Nanobody design against the ATP synthase F1 epsilon subunit

The target is the epsilon subunit of ATP synthase F1 from Pseudomonadota, possibly just one domain of it. The binder is a 122-residue nanobody (VHH), and both chains are numbered sequentially.

Target sequence: MKFTLLTPAQQLAETEATYVTVAGEAGDFGVLPGHMPLVSTLRPGGTVSVTDKDGKTETFTVSAGVAEVSPTSVVILAETATRA

Starting nanobody: QVQLQESGGGLVQAGGSLRLSCAVSGSTSSIYRIDWYRQAPGKQRELVASLHIFDITLYADSVKGRFTITRDNAKNTVYLQMNSLKPEDTAVYYCHAAAPRSGGIGPPEEYWGQGTQVTVSS

Predicted complex (target, then binder):
Amino acid sequence: MKFTLLTPAQQLAETEATYVTVAGEAGDFGVLPGHMPLVSTLRPGGTVSVTDKDGKTETFTVSAGVAEVSPTSVVILAETATRA
Amino acid sequence: QVQLQESGGGLVQAGGSLRLSCAVSGSTSSIYRIDWYRQAPGKQRELVASLHIFDITLYADSVKGRFTITRDNAKNTVYLQMNSLKPEDTAVYYCHAAAPRSGGIGPPEEYWGQGTQVTVSS
């Protein structure tokens, strides 16, 4: 599945992911390829992690924003984000 | 809860310009994405442009550099400025909005306008 992390300033990440974790305001959740469509607001100061097809994991600290999930994609839209 | 009304379609010669408007009303504060889609006769509906929260924009490759999505918060209106129009841009253009589902995490609430016809003649 395609993972994209966007802020108004730049695109911080774009990769093929096998697993994504999201700190949502309603609770933390994990995403695998084929996940049903869902949207969650982000917990400010929480983390988003992405694991690629080689098993390498990147972690980001995010501000307020939204995670948008489809069966083939995860798009994180945040006002600010930093790579851990 | 959210209502979308498109306007600004019409007939224009190739090379011309049009600006579409999408008036947004109802419970608008939770909307995180507003899109323009288009559907030509005999084709599937396709995404043209998206305006996400924080004014993050995305465009289909076929319209990059020619179309611009913007918004006027005072009027609760999203615009699609279409320049350098081609006959291939002829379609019904639809405004679409997405919002989080009430009560937390889940599938987005989606809203569609009725569409506005754009016809580009040679």

The site is a largely nonpolar surface of strands and adjoining loops. The nanobody's CDR1 lies against target Val39, Val66 and Glu68, with binder Arg33 forming a salt bridge to Glu68. CDR2 covers the target around Pro8, Gly65 and Leu77, while CDR3 meets target Phe29 and the strand from Leu38 to Ser40.

All structures and binding effects here are model predictions, not experimental findings. Each variant is built on and compared with the current lead, initially the starting nanobody.

1. Y32F + I56T. In CDR1, Tyr32 packs on target Val39, Val66 and Glu68 and hydrogen bonds to Glu68, while CDR2's Ile56 rests on target Leu6, Thr7 and Pro8. The variant underperforms in silico. The model cannot place it reliably, so its contacts are unknown. Losing the tyrosine hydroxyl or the isoleucine's nonpolar bulk could be responsible.

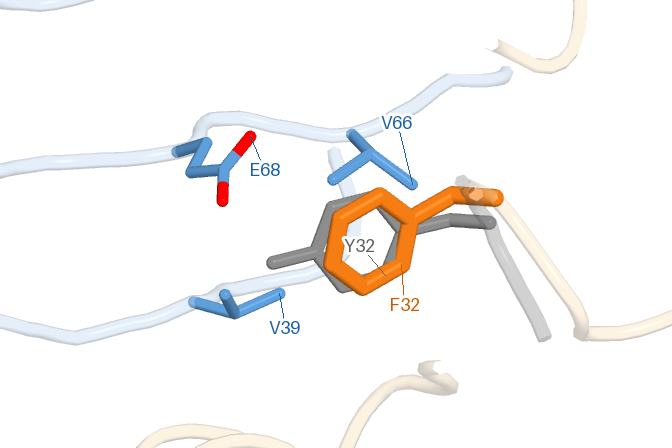
Y32F near target Val39, Val66 and Glu68, with the old side chain gray, the new one orange and target residues blue. In every panel, a dashed line is a polar contact in that particular model; the description keeps to bonds found in a majority of the models.

2. R101P. Arg101, in CDR3, has no lasting contact with the target. The substitution is predicted to stabilize the complex and gives the new lead. Pro101 only grazes target Val39, but binder Gly104 gains a backbone hydrogen bond with target Thr41. Proline restricts the backbone, which may hold the loop in a shape that pairs with this strand.

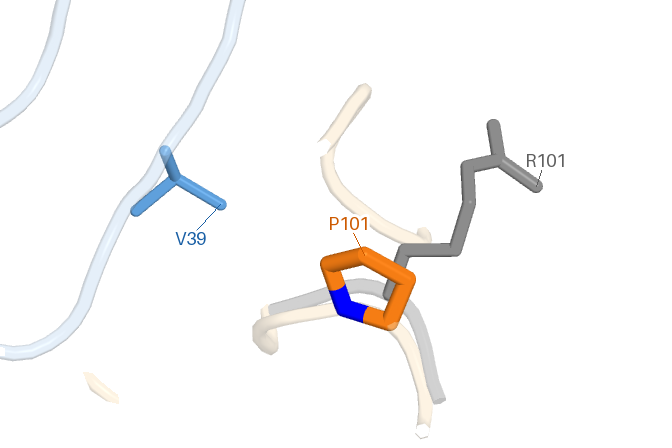
R101P beside target Val39.

3. H52Y + A99S. His52, in CDR2, packs on target Leu77, and Ala99, in CDR3, brushes target Val39. The modelled interface improves greatly, and both substitutions are carried forward. Tyr52 stays on Leu77, whereas Ser99 makes no steady contact. Binder Pro100 gains Val39, and binder Ile56 leaves Leu77. The larger ring may cover the leucine better, or CDR3 may settle differently, but the two effects cannot be separated.

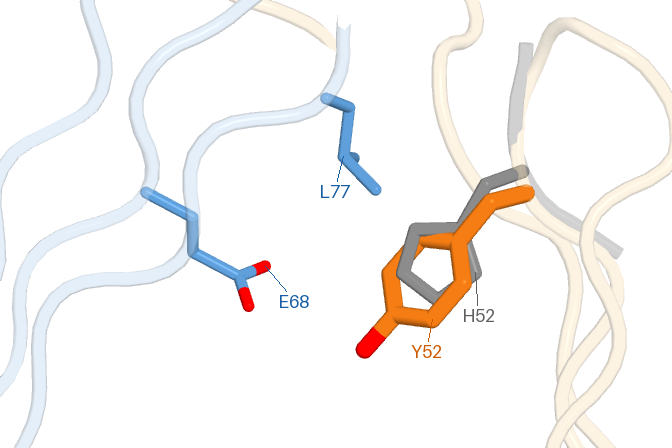
H52Y with target Glu68 and Leu77.

4. I105V + P108G. Within CDR3, Ile105 touches target Ala26, Phe29, Leu38 and Ser40, and Pro108 sits on target Val39. This pair underperforms the current lead in silico. Val105 no longer reaches Phe29, and Gly108 scarcely meets Val39. Contact with target Leu77 also passes from binder Ile53 to Tyr32. Both substitutions remove nonpolar surface, and glycine probably loosens the loop.

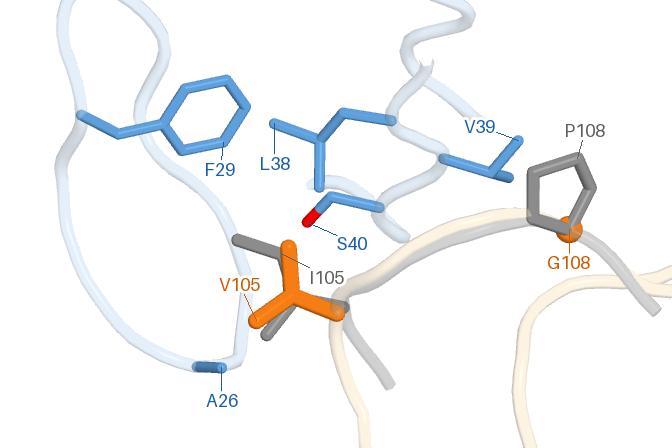
I105V + P108G with target Ala26, Phe29, Leu38, Val39 and Ser40.

5. F54R. Phe54, in CDR2, lies against target Pro8, Gly65, Leu77, Ala78 and Glu79. Arginine here is predicted to destabilize the complex severely. It packs on target Pro8 and Ala9 and hydrogen bonds to their backbone, abandoning the ring's other partners. Contacts shift across all the CDRs, with binder Ile53 losing target Val66, for example. The new bonds apparently cannot replace a flat, nonpolar ring seated in this patch.

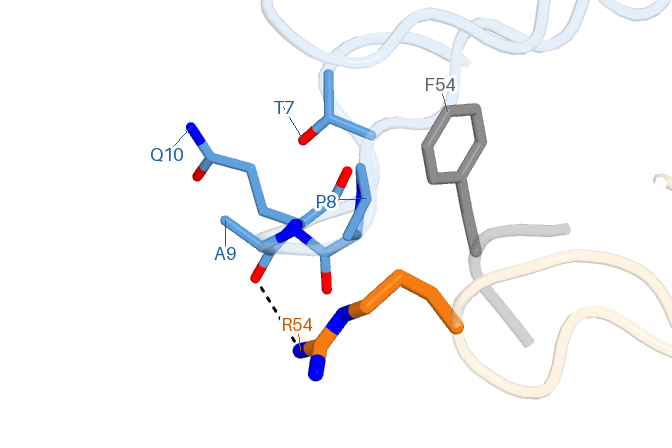
F54R with target Thr7, Pro8, Ala9 and Gln10, the old binder laid onto the new pose.

6. Y52R. The lead's Tyr52 packs on target Leu77. With arginine in its place, the modelled interface deteriorates. Arg52 still touches Leu77, while binder Phe54 adds target Ala64 and binder Ile56 adds Leu77. Lost contacts do not explain the result, though a flexible, charged chain may be a poorer cover for leucine than a tyrosine ring.

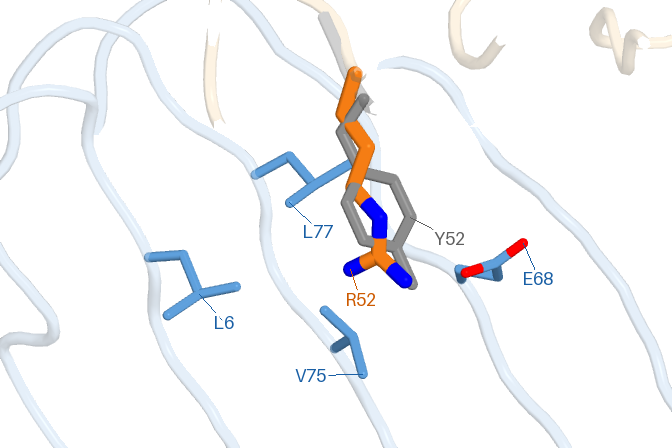
Y52R with target Leu6, Glu68, Val75 and Leu77.

7. Y52T + F54Y. Both CDR2 rings touch target Leu77, and Phe54 also spans target Pro8, Gly65, Ala78 and Glu79. The variant underperforms in silico. Thr52 keeps Leu77, and Tyr54 retains the phenylalanine's partners while adding hydrogen bonds to the backbone of target Ala64 and Gly65. Between them, however, binder Ile53 loses target Val66 and Leu77. The smaller threonine or the added hydroxyl may unsettle the loop's packing.

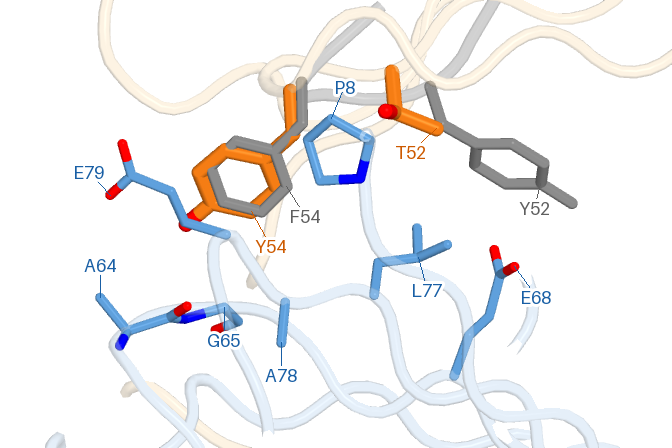
Y52T + F54Y with target Pro8, Ala64, Gly65, Glu68, Leu77, Ala78 and Glu79.

8. S30N. Ser30, in CDR1, makes no steady contact with the target. The modelled interface is essentially unchanged, and the substitution is not kept. Asn30 also stays clear, so exchanging these small polar residues probably matters little.

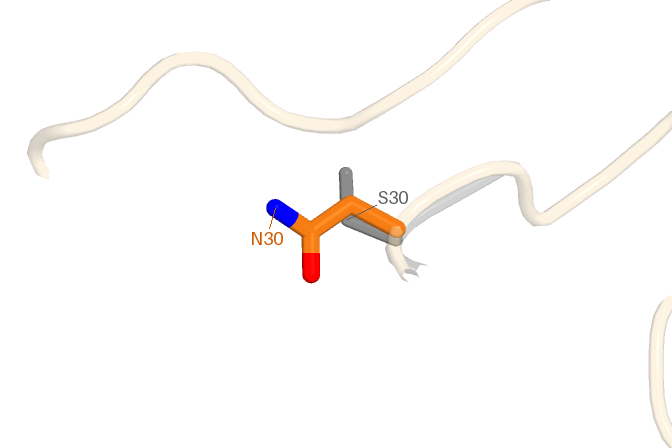
S30N, with no target residue close enough to draw.

9. Y32I + I105L. Binder Tyr32 packs on target Val39 and Val66 and both touches and hydrogen bonds to Glu68. Binder Ile105 contacts target Ala26, Phe29, Leu38 and Ser40. The modelled interface deteriorates sharply. Ile32 keeps the valines but loses Glu68, and Leu105 misses Phe29. Binder Ile53 also leaves target Leu77, and binder Pro100 leaves target Thr41, although Pro108 gains target Pro37. Leucine matches isoleucine in size, so branching may matter for reaching Phe29, but the lost hydrogen bond could equally account for the decline.

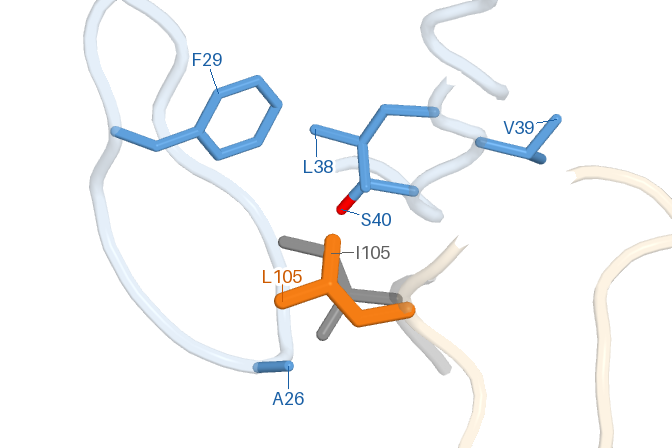
I105L with target Ala26, Phe29, Leu38, Val39 and Ser40.

10. G106N. Gly106, in CDR3, makes a backbone-to-backbone hydrogen bond with target Val39. A large destabilization of the complex is predicted. Asn106 preserves that bond, and binder Pro108 gains target Leu38. However, target Thr41 loses both its hydrogen bond with binder Gly104 and its packing with Pro100, and binder Ile105 leaves target Ala26. The loop likely needs glycine's small size or backbone freedom to lie along the strand.

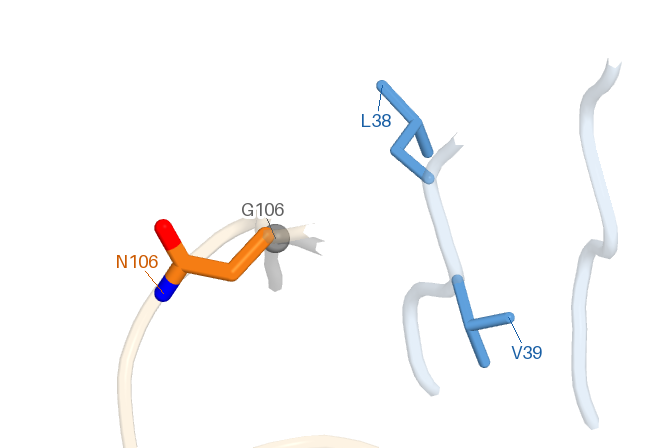
G106N with target Leu38 and Val39.

11. G103D + I105V. In CDR3, Gly103 grazes target Ala26, while Ile105 packs on target Ala26, Phe29, Leu38 and Ser40. In silico, the variant underperforms the current lead. Asp103 finds no steady partner, Val105 again falls short of Phe29, and binder Pro100 loses target Thr41. The shorter side chain is a plausible cause, though replacing glycine may also strain the loop.

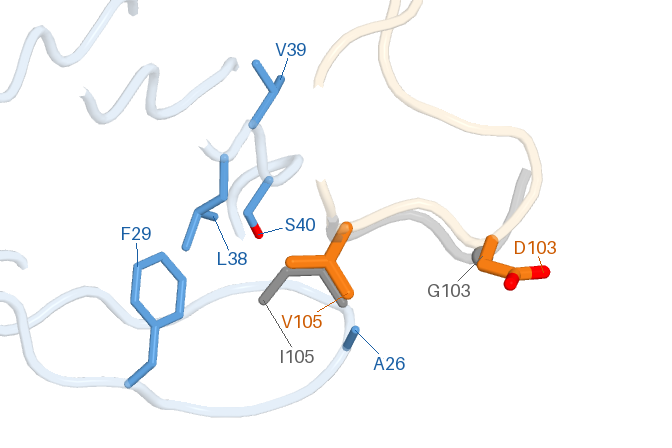
G103D + I105V with target Ala26, Phe29, Leu38, Val39 and Ser40.

12. I56V + P108I. Binder Ile56 covers target Leu6, Thr7 and Pro8, and binder Pro108 rests on target Val39. Together the substitutions are predicted to destabilize the complex strongly. Val56 trades Thr7 for target Leu77, while binder Ile53 loses target Val66 and Phe54 loses Leu77. Ile108 still meets Val39. Despite the conserved nonpolar character, CDR2 seems to repack less well, and CDR3 may miss proline's rigidity.

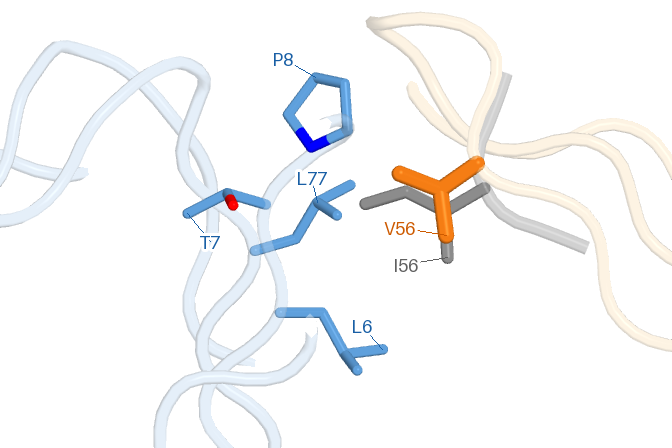
I56V with target Leu6, Thr7, Pro8 and Leu77.

13. S102P. Ser102, in CDR3, has no persistent target contact. The variant performs about level with the current lead in silico and is not adopted. Pro102 makes no steady contact either, and further stiffening beside binder Pro101 seems to add nothing.

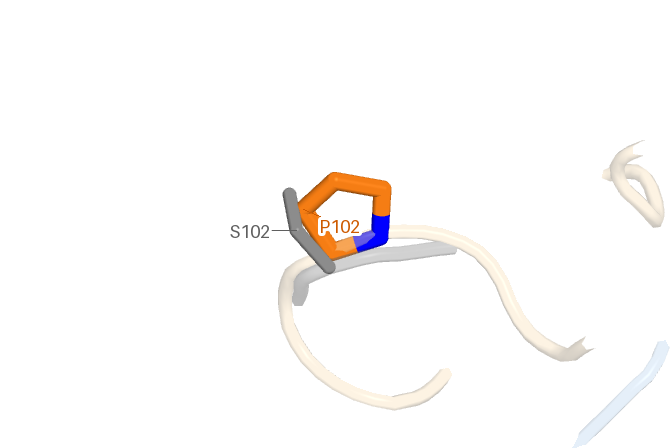
S102P, with no target residue near enough to show.

14. Y32V + F54Y. Binder Tyr32 lies on target Val39, Val66 and Glu68, hydrogen bonding to the last. Binder Phe54 packs on target Pro8, Gly65, Leu77, Ala78 and Glu79. The modelled interface deteriorates greatly. Val32 retains only Val66, and Tyr54 bonds to the backbone of target Ala64 but loses Leu77. In CDR3, Pro100 leaves target Thr41 and Pro108 gains target Pro37. Valine's lack of reach and of a hydroxyl may explain much of the loss, though neither substitution is tested alone.

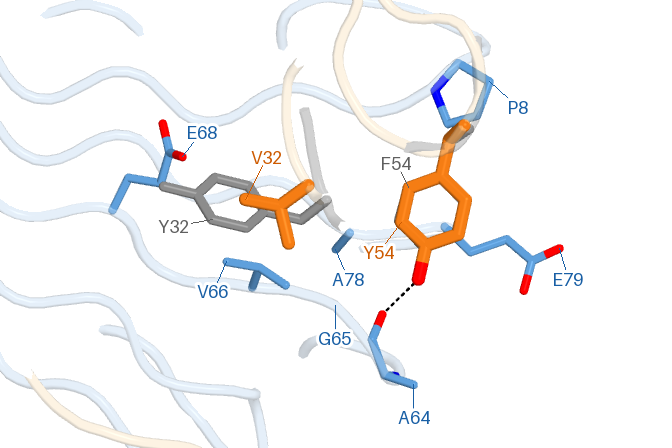
Y32V + F54Y with target Pro8, Ala64, Gly65, Val66, Glu68, Ala78 and Glu79.

15. Y52H + I105V. Binder Tyr52 sits on target Leu77, and binder Ile105 on target Ala26, Phe29, Leu38 and Ser40. This combination underperforms by a wide margin in silico. His52 keeps Leu77, which binder Ile56 now also touches. Val105 loses Phe29, and binder Pro100 loses target Thr41. The drop exceeds that of the earlier I105V pairings, suggesting that tyrosine suits position 52 better than histidine does.

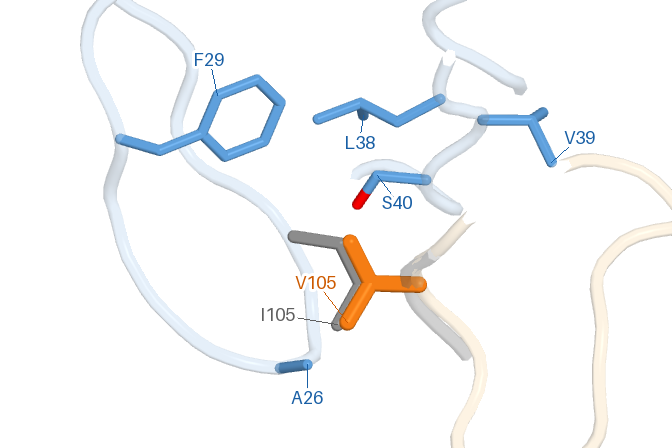
I105V among target Ala26, Phe29, Leu38, Val39 and Ser40.

16. I34V + P100V. Ile34, in CDR1, has no steady target contact, while Pro100, in CDR3, packs on target Val39 and Thr41. The variant outperforms in silico and becomes the current lead. Val34 remains off the interface, Val100 keeps the proline's partners, and binder Pro108 extends onto target Pro37 and Leu38. Valine at 100 may let the loop settle closer to the strand, although an indirect effect of Val34 is also possible.

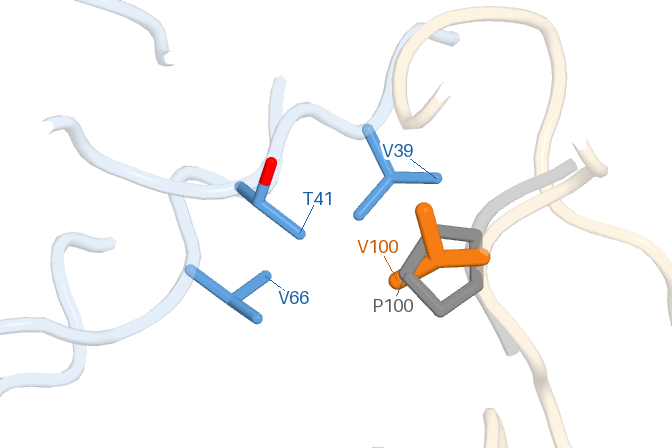
P100V with target Val39, Thr41 and Val66.

17. S102P + E109Y. Neither Ser102 nor Glu109, both in CDR3, steadily touches the target. Predicted stability barely changes, and the current lead stays. Pro102 and Tyr109 also lack steady partners, which probably explains why exchanging a charge for an aromatic ring has so little effect.

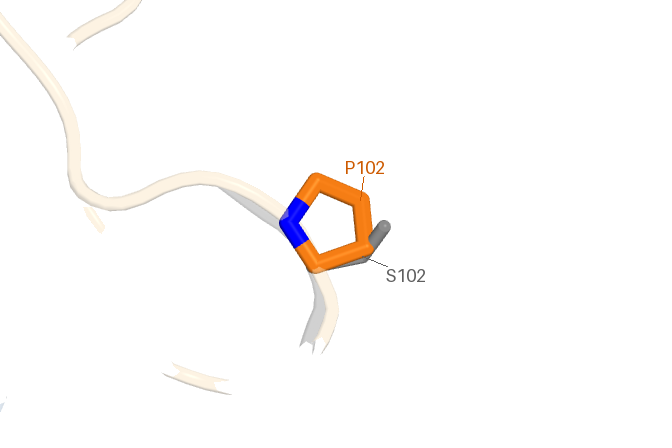
S102P, again with no target residue within drawing range.

The best design overall is variant 16, carrying I34V + H52Y + A99S + P100V + R101P. It far outperforms the starting nanobody in silico, and its interface is modelled with confidence.

Final nanobody: QVQLQESGGGLVQAGGSLRLSCAVSGSTSSIYRVDWYRQAPGKQRELVASLYIFDITLYADSVKGRFTITRDNAKNTVYLQMNSLKPEDTAVYYCHAASVPSGGIGPPEEYWGQGTQVTVSS

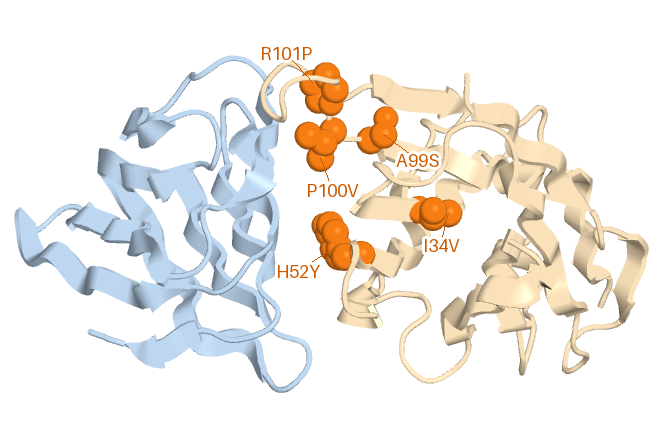
The whole final complex, with the target pale blue, the binder pale orange and side chains that differ from the start as orange spheres.

For this target, the predictions favor nonpolar packing supported by a few well-placed polar bonds. In CDR1, that means Tyr32 reaching across target Val39 and Val66 to bond with Glu68, alongside the Arg33 salt bridge, which is never varied. In CDR2, they favor Tyr52 on target Leu77 and Phe54 between target Pro8 and Glu79. Aliphatic Ile53, Ile56 and Leu58 complete that patch, from target Val66 to Leu6.

In CDR3, the predictions favor a loop that follows the target strand, with Gly104 and Gly106 bonding to the backbone of target Thr41 and Val39. Pro101 appears to support this shape, Val100 and Pro108 supply compact nonpolar packing, and Ile105 reaches target Phe29 where valine and leucine do not.

The clearest changes to avoid are arginine at 52 or 54 and asparagine at 106, each unfavorable in silico on its own. Replacing Tyr32, Ile56, Ile105 or Pro108 also looks costly, though that evidence comes only from paired substitutions. Extra hydrogen bonds from position 54 bring no predicted gain in the variants tried, and the substitutions at binder positions 30, 102 and 109 make little difference.